The starting design is a helical minibinder of 87 residues, set against a tail assembly chaperone from Pseudomonas.

Target: MASANKQQKRAKRAKTKAKQLRVSRTKPAAVAFDLPEYEDPYFLDALQDEFAERPRDFLSLFYEMQDAEEESGRIDMMVRMLGLILVMTNEQPELLNRENAENEATAAQNLVENTLIAYRRWADDIDQEAAERWLHSPEVQADFEIARASFKEVLKILWDLEDAPE

Starting design: MSELFREFLESDSYLDLFILFELFNPAIERIIEIIERNGISVDEVGERLERRLEASAASNPGAVRRLLRFIVFILRRALRRRRRRRR

Folding the sequences together gives this model.
Amino acid sequence: MASANKQQKRAKRAKTKAKQLRVSRTKPAAVAFDLPEYEDPYFLDALQDEFAERPRDFLSLFYEMQDAEEESGRIDMMVRMLGLILVMTNEQPELLNRENAENEATAAQNLVENTLIAYRRWADDIDQEAAERWLHSPEVQADFEIARASFKEVLKILWDLEDAPE
Amino acid sequence: MSELFREFLESDSYLDLFILFELFNPAIERIIEIIERNGISVDEVGERLERRLEASAASNPGAVRRLLRFIVFILRRALRRRRRRRR
């Protein structure tokens, strides 16, 4: 049972890597995606709202998160997600000012939580309510706090960088 | 101003995701200024950041290292944009 599940995940990862390689070459991104057979309307709606209609990045985000989770576990998956969101918000700062949020702190929290929920739904083929229970479980919340603390540590390292060359 | 920012990062205060994202852009701009003032490469900055991580007491250095790789990517993109706008 466990080895069959592991082989299925490895086959899915191989398919994911092949799609990423096609996307990173000269071929059109739409040809590389096989998502129409994954018919979850919440998956597409959530990501389309959060990533300002950048389809190539939204598939790459989930594939990168899955690679990290399978190779290094949940904390590294969350770290890779935060890193990719940093890239996106650096290019499109308006992603943090969504109109349906009460304030900017809520918008940032919603962006990250909706991404995690959508990823879990995509990766595990579960419904919205199950993904929300997963996200809010104590174990997952503890791992997220470690990822958030790692982000704070990165900022400290960046600010401590010395001006003088050595 | 930068001392207040550094003190904020070193405090035990909870920093929500918005605050962490907002503190990020000034950090990037500071590093770009260091790069341009000292004429060093992004790759050299990446190596310096790795050395600081190795000297640090980070509880999850693997996670921090992965984030630093995204920082290097962001720095390269930002420097390309500045060179195009400079003329």

The binder's second and fourth helices lay hydrophobic side chains against the target's helices around Leu86 and from Phe151 to Trp159, with salt bridges at the edges. All structures and binding effects here are computed, not measured. Each trial mutates the working design, the best binder so far.

## Trial 1: position 77

Q: What does tyrosine in place of Arg77 do?

A: The variant is predicted to bind more weakly. Arg77, in the fourth helix, forms a salt bridge with the target's Glu91, which tyrosine only grazes. Losing the charge pair is the likely cost, so the starting design stays.

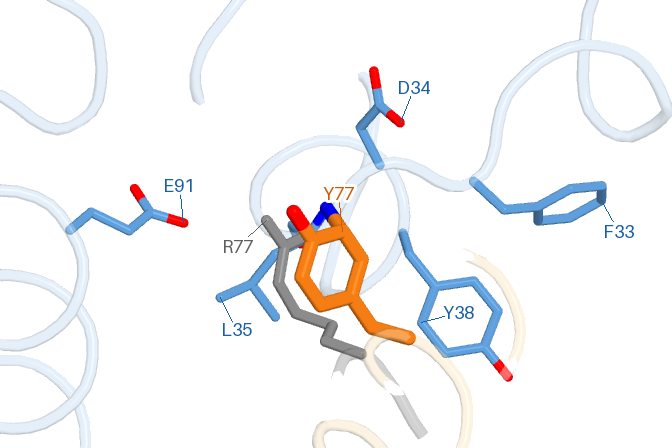
Tyrosine in place of Arg77 near the target's Glu91 and Tyr38, with the old side chain gray, the new one orange and target residues blue. These views use one predicted model apiece and draw its polar contacts as dashes; only those that persist from model to model count as bonds in the text.

## Trial 2: position 9

Q: How does asparagine in place of Leu9 fare?

A: It is expected to hurt. This first-helix leucine lies against the target's Leu155, Lys156 and Trp159, and its backbone hydrogen-bonds to Lys152. Polar asparagine, probably a poor match for that greasy surface, merely brushes the lysines, and the binder shifts. Leucine stays.

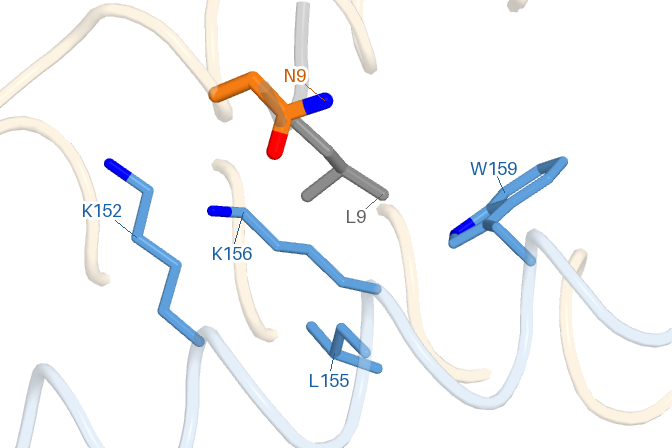
Asparagine in place of Leu9, with the target's Lys152, Leu155, Lys156 and Trp159.

## Trial 3: position 38

Q: What follows from aspartate in place of Asn38?

A: Weaker binding is predicted. From the second helix, Asn38 hydrogen-bonds to the backbone and side chain of the target's Asp163. Aspartate makes no lasting contact, plausibly because it cannot donate those bonds and faces a like charge. Asparagine stays.

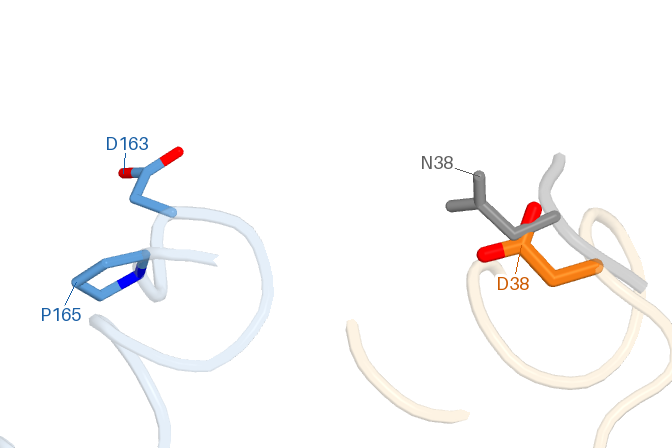
Aspartate in place of Asn38, with the target's Asp163 and Pro165.

## Trial 4: position 63

Q: What about tyrosine in place of Ala63?

A: This design is predicted to bind much more tightly. Alanine, in the fourth helix, touches only the target's Val79, while tyrosine also reaches Ile75, Asp76 and Ile146. The ring appears to cover a largely hydrophobic patch that a methyl group leaves open. Tyr63 joins the working design.

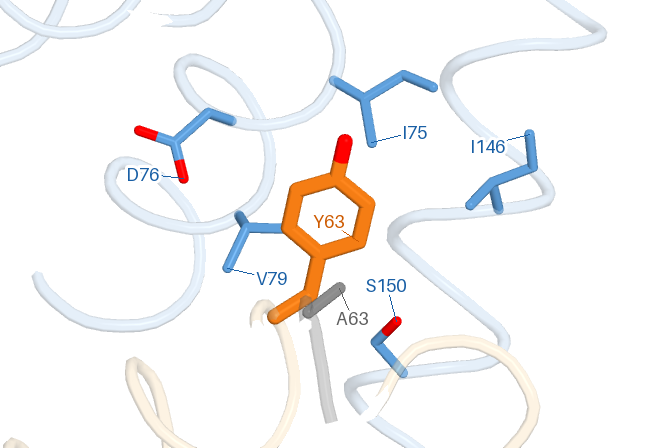
Tyrosine in place of Ala63, among the target's Ile75, Asp76, Val79 and Ile146.

## Trial 5: position 78

Q: Does arginine in place of Ala78 matter?

A: Predicted binding is about the same. Arginine reaches from the fourth helix to hydrogen-bond with the target's Asn90, where alanine makes no contact. Meanwhile the binder's Arg51 loses a salt bridge to the target's Glu166, perhaps cancelling any gain. The mutation is left out.

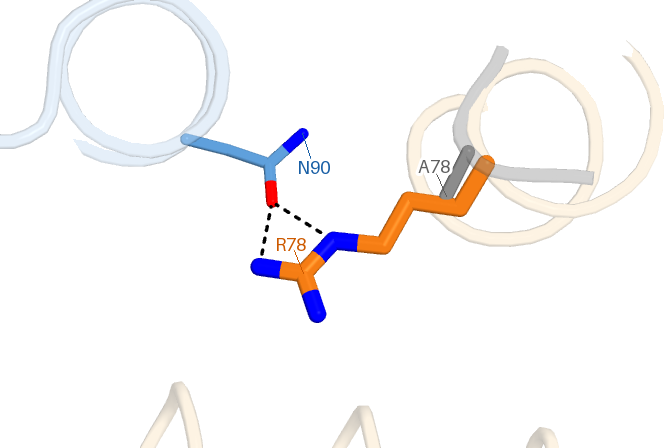
Arginine in place of Ala78, with the target's Asn90.

## Trial 6: positions 6 and 24

Q: What happens with glycine in place of Arg6 and aspartate in place of Phe24?

A: The pair is expected to hurt badly. Position 6 has no stable contact in the working design or the variant. Phe24, in the second helix, nestles among the target's Leu86, Phe151, Val154, Leu155 and Leu158, and aspartate loses them all. A charge at this oily site is the likelier cause, though glycine may also loosen the first helix. Neither is kept.

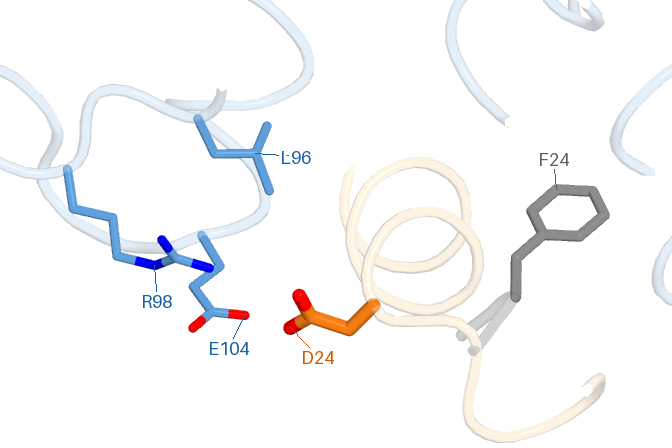
Aspartate in place of Phe24, with the old binder overlaid on the new pose and the target's Leu96, Arg98 and Glu104 drawn.

## Trial 7: positions 24 and 69

Q: And tryptophan in place of Phe24, with leucine in place of Arg69?

A: Much weaker binding is predicted. Tryptophan keeps the target's leucines but loses Phe151 and Val154, suggesting that the larger ring fits less well. In the fourth helix, Leu69 trades arginine's salt bridge with the target's Asp34 for contact with Phe33 and Tyr38. Either mutation could be responsible, and both are dropped.

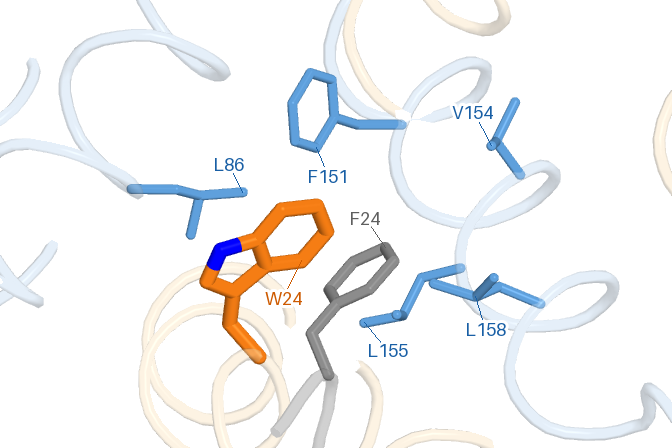
Tryptophan in place of Phe24, with the target's Leu86, Phe151, Val154, Leu155 and Leu158.

## Trial 8: positions 23 and 76

Q: How do tyrosine in place of Leu23 and valine in place of Arg76 fare?

A: The variant is predicted to bind far more weakly, and its placement on the target is unreliable. In the working design, Leu23 touches the target's Leu155 and hydrogen-bonds through its backbone to Trp159, while Arg76 has no lasting contact. Tyrosine might crowd the interface, or valine weaken the fourth helix, but the contacts cannot say. Both are discarded.

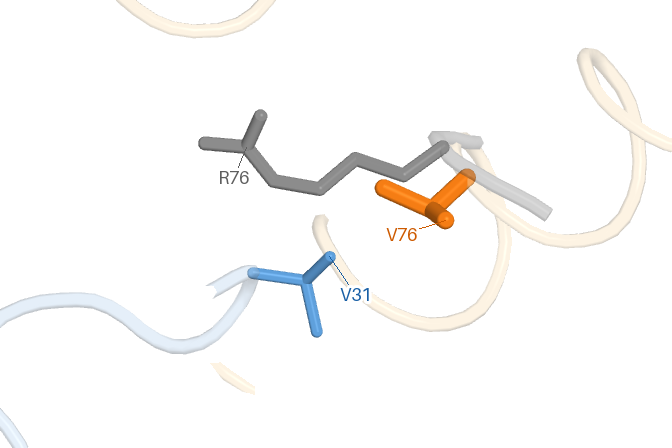
Valine in place of Arg76, overlaid on the earlier design's pose, with the target's Val31.

## Trial 9: positions 2 and 74

Q: What comes of asparagine in place of Ser2 and proline in place of Ile74?

A: Together they are expected to hurt greatly, and no trustworthy complex emerges. Ser2 lies off the interface, whereas Ile74 rests on the target's Leu86, Val87 and Asn90. Proline lacks the backbone hydrogen that the fourth helix needs, making it the stronger suspect, though it is not tested alone. The working design stands.

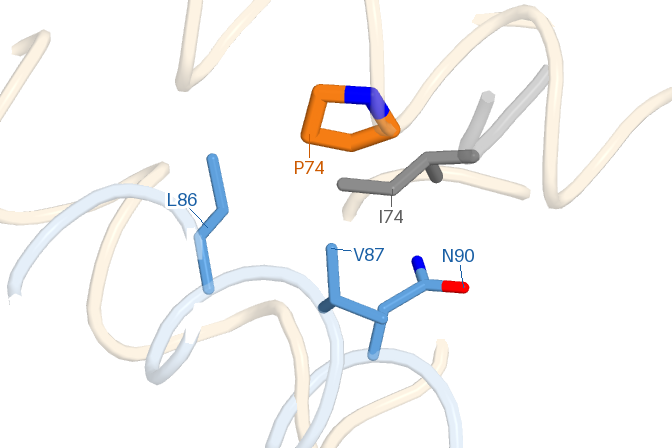
Proline in place of Ile74, overlaid on the earlier design's pose, with the target's Leu86, Val87 and Asn90.

## Trial 10: positions 15 and 18

Q: What about threonine in place of Leu15 and aspartate in place of Phe18?

A: This pair is expected to help. In the working design, the loop residue Leu15 has no stable contact, and Phe18 only skims the target's Ala108. Thr15 hydrogen-bonds to the target's Glu145 and Arg148. Asp18, in the second helix, meets the target's Ala105 and Thr106 and hydrogen-bonds to the backbone of Ala107 and Ala108. That backbone begins a helix, where free amide groups suit a carboxylate. The credit cannot be divided, and both are carried forward.

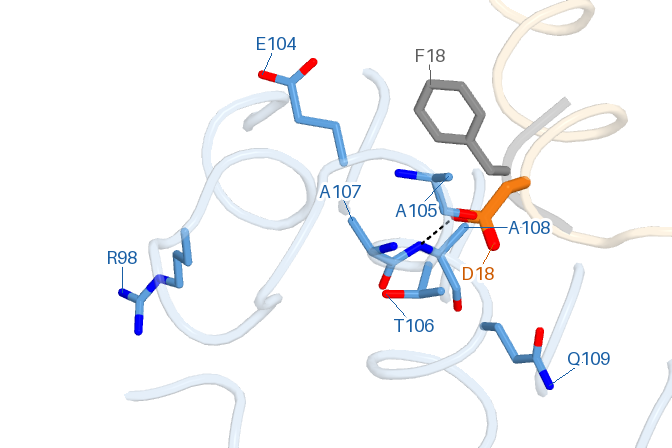
Aspartate in place of Phe18, beside the target's Ala105, Thr106, Ala107 and Ala108.

## Trial 11: position 25

Q: Does glutamine in place of Asn25 make a difference?

A: Little changes in predicted binding. Both amides hydrogen-bond from the second helix to the target's Asn90, so the extra length seems tolerated. Asparagine stays.

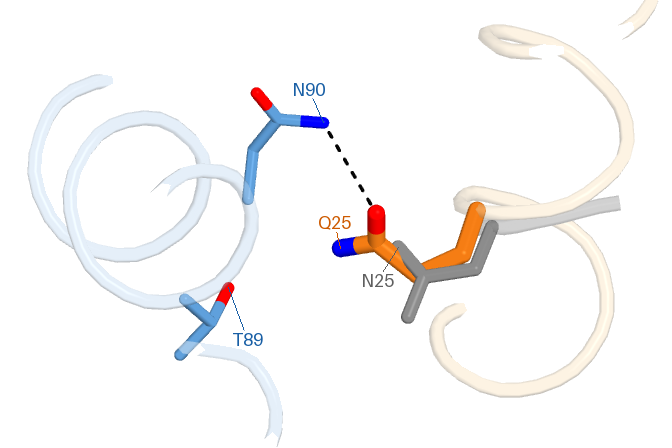
Glutamine in place of Asn25, with the target's Thr89 and Asn90.

## Trial 12: positions 20 and 71

Q: What do threonine in place of Leu20 and valine in place of Ile71 do?

A: Predicted binding holds roughly steady. Thr20 keeps the target's Phe151 and Leu155 but loses Lys152, while Val71 keeps Leu158 but loses Val154. The binder's Thr15 also loses its hydrogen bonds. The contacts do not explain why these losses cost so little. Neither mutation is adopted.

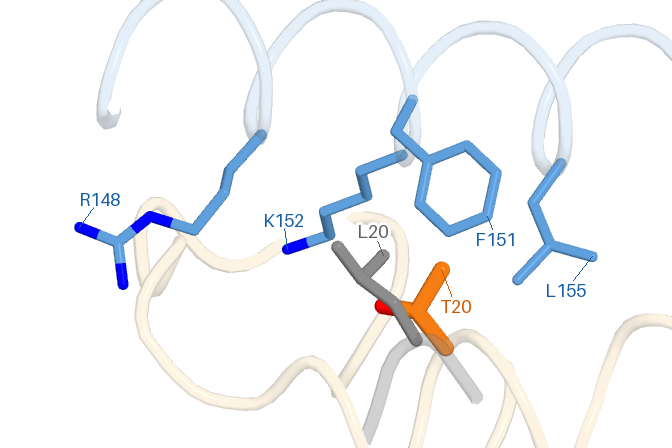
Threonine in place of Leu20, with the target's Arg148, Phe151, Lys152 and Leu155.

## Trial 13: position 69

Q: How does glycine in place of Arg69 fare?

A: It is expected to hurt severely, leaving the binder's position uncertain. Arg69 lies against the target's loop at Asp34 and Leu35. Glycine removes that side chain and favors helices poorly, so lost contact and a looser fourth helix may both contribute. Arginine stays.

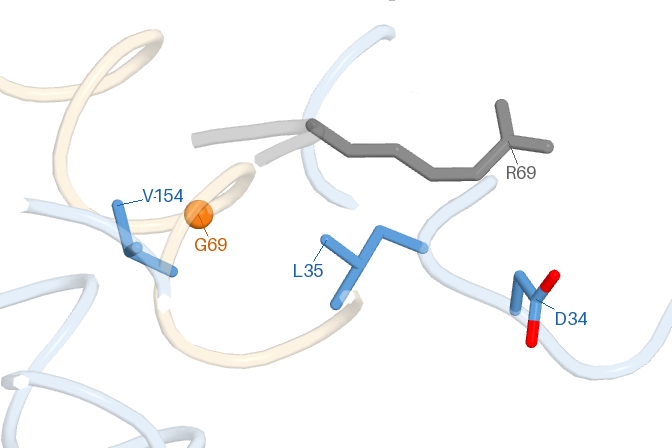
Glycine in place of Arg69, overlaid on the earlier design's pose, with the target's Asp34 and Leu35.

## Trial 14: positions 25 and 64

Q: What follows from histidine in place of Asn25 and isoleucine in place of Val64?

A: The variant is predicted to bind much more weakly. Histidine still touches the target's Asn90, but its hydrogen bond moves to Thr89. Ile64, in the fourth helix, meets the target's Ser150 and Glu153 just as valine does. The binder's Thr15 loses its hydrogen bonds, but it does so in trial 12 at little cost. The contacts leave the size of the drop unexplained, and both mutations are rejected.

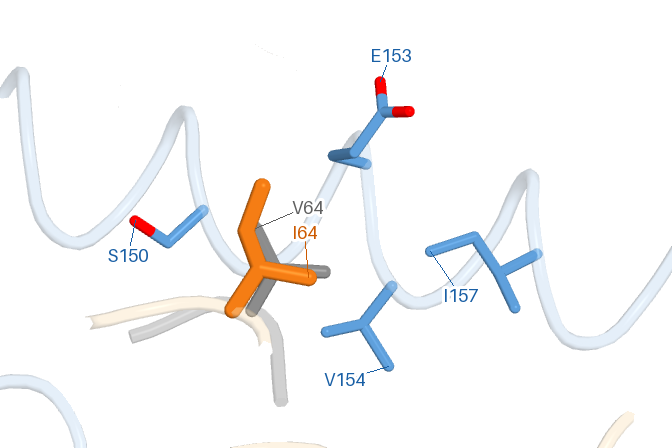
Isoleucine in place of Val64, with the target's Ser150, Glu153, Val154 and Ile157.

## Trial 15: positions 27 and 30

Q: What happens with asparagine in place of Ala27 and glutamine in place of Arg30?

A: Far weaker binding is predicted, with no dependable docked arrangement. Both original residues sit in the second helix against the target's Trp159. Ala27 also touches the target's Leu158, whose backbone hydrogen-bonds to Arg30. Asparagine may crowd this snug spot, and glutamine lacks arginine's reach and charge. The effects cannot be separated, and neither mutation is kept.

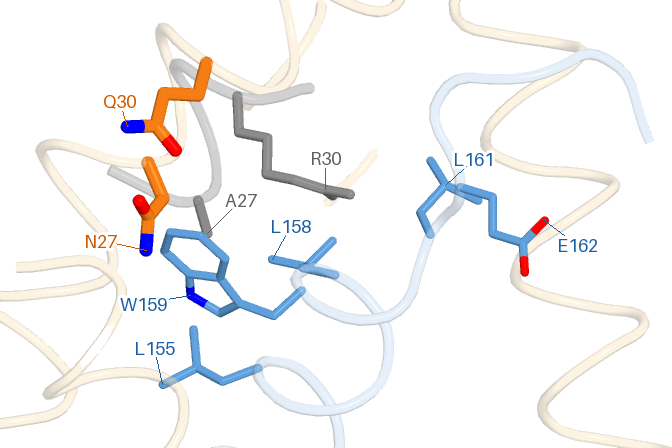
Asparagine in place of Ala27 and glutamine in place of Arg30, overlaid on the earlier design's pose, with the target's Leu158 and Trp159.

## Trial 16: positions 5 and 64

Q: What about isoleucine in place of Phe5, together with isoleucine in place of Val64?

A: No real change in binding is predicted. Ile5, in the first helix, touches the target's Trp159, where Phe5 currently has no stable contact, and Ile64 adds the target's Val154. This points to histidine as the problem in trial 14, unless Ile5 masks a cost of Ile64. The working design is unchanged.

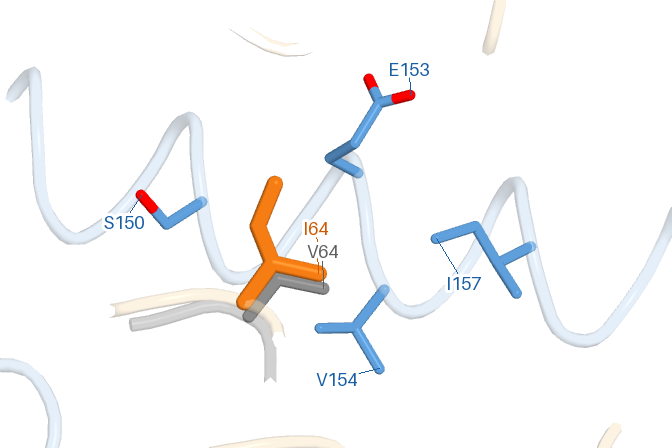
Isoleucine in place of Val64, beside the target's Ser150, Glu153 and Val154.

## Trial 17: position 57

Q: Does aspartate in place of Ala57 matter?

A: It is expected neither to help nor to hurt. This loop position makes no lasting target contact with either side chain, which probably explains its indifference. Alanine stays.

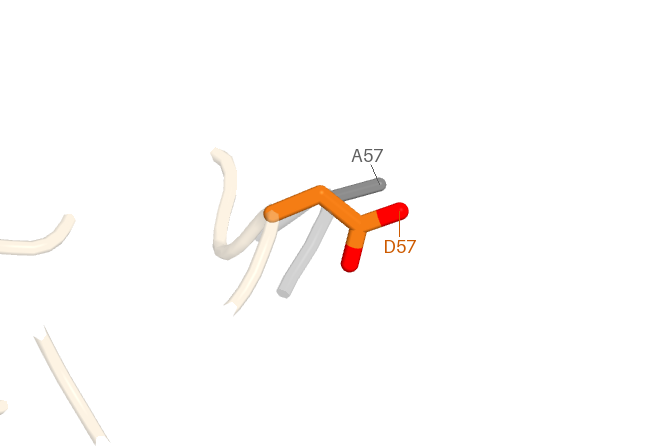
Aspartate in place of Ala57, with no target residue close enough to draw.

## Trial 18: positions 23 and 30

Q: How do phenylalanine in place of Leu23 and lysine in place of Arg30 fare?

A: Predicted binding is essentially level. Phe23 loses the target's Leu155 but keeps the backbone hydrogen bond to Trp159. Lys30 still lies against the target's Trp159, and bonds to the backbone of Trp159 and Leu161 instead of Leu158. A long, positive side chain seems able to fill arginine's role. Neither is carried forward.

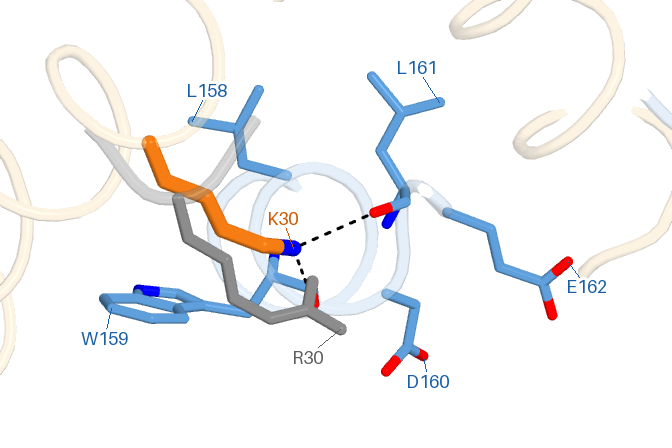
Lysine in place of Arg30, with the target's Leu158, Trp159 and Leu161.

## The final design

The best design comes from trial 10. It carries Thr15, Asp18 and Tyr63, and is predicted to bind much more tightly than the start, with a confidently modelled interface.

Final design: MSELFREFLESDSYTDLDILFELFNPAIERIIEIIERNGISVDEVGERLERRLEASAASNPGYVRRLLRFIVFILRRALRRRRRRRR

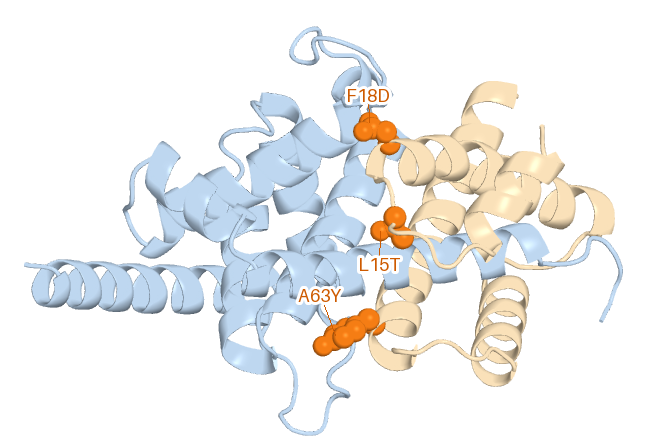
The final complex, with the target pale blue, the binder pale orange and the side chains that differ from the start as orange spheres.

## What this target wants

The predictions favor a hydrophobic center, with the binder's Phe21, Phe24, Leu67, Phe70 and Ile74 covering the target's helices around Leu86 and Phe151, and Leu9 and a small Ala27 against the target's Trp159. The clearest single gain is an aromatic ring at binder position 63, reaching the target's Ile75 and Ile146.

At the edges, they favor matched polar groups on the binder: Thr15 and Asp18 as a pair, an amide at 25, a long positive side chain at 30, and arginine at 69 and 77.

They disfavor a polar residue at binder position 9, an acid facing the target's Asp163, and glycine at 69. On the less certain evidence of paired mutations, they also argue against charge or extra bulk at 24, histidine at 25 and proline within the fourth helix.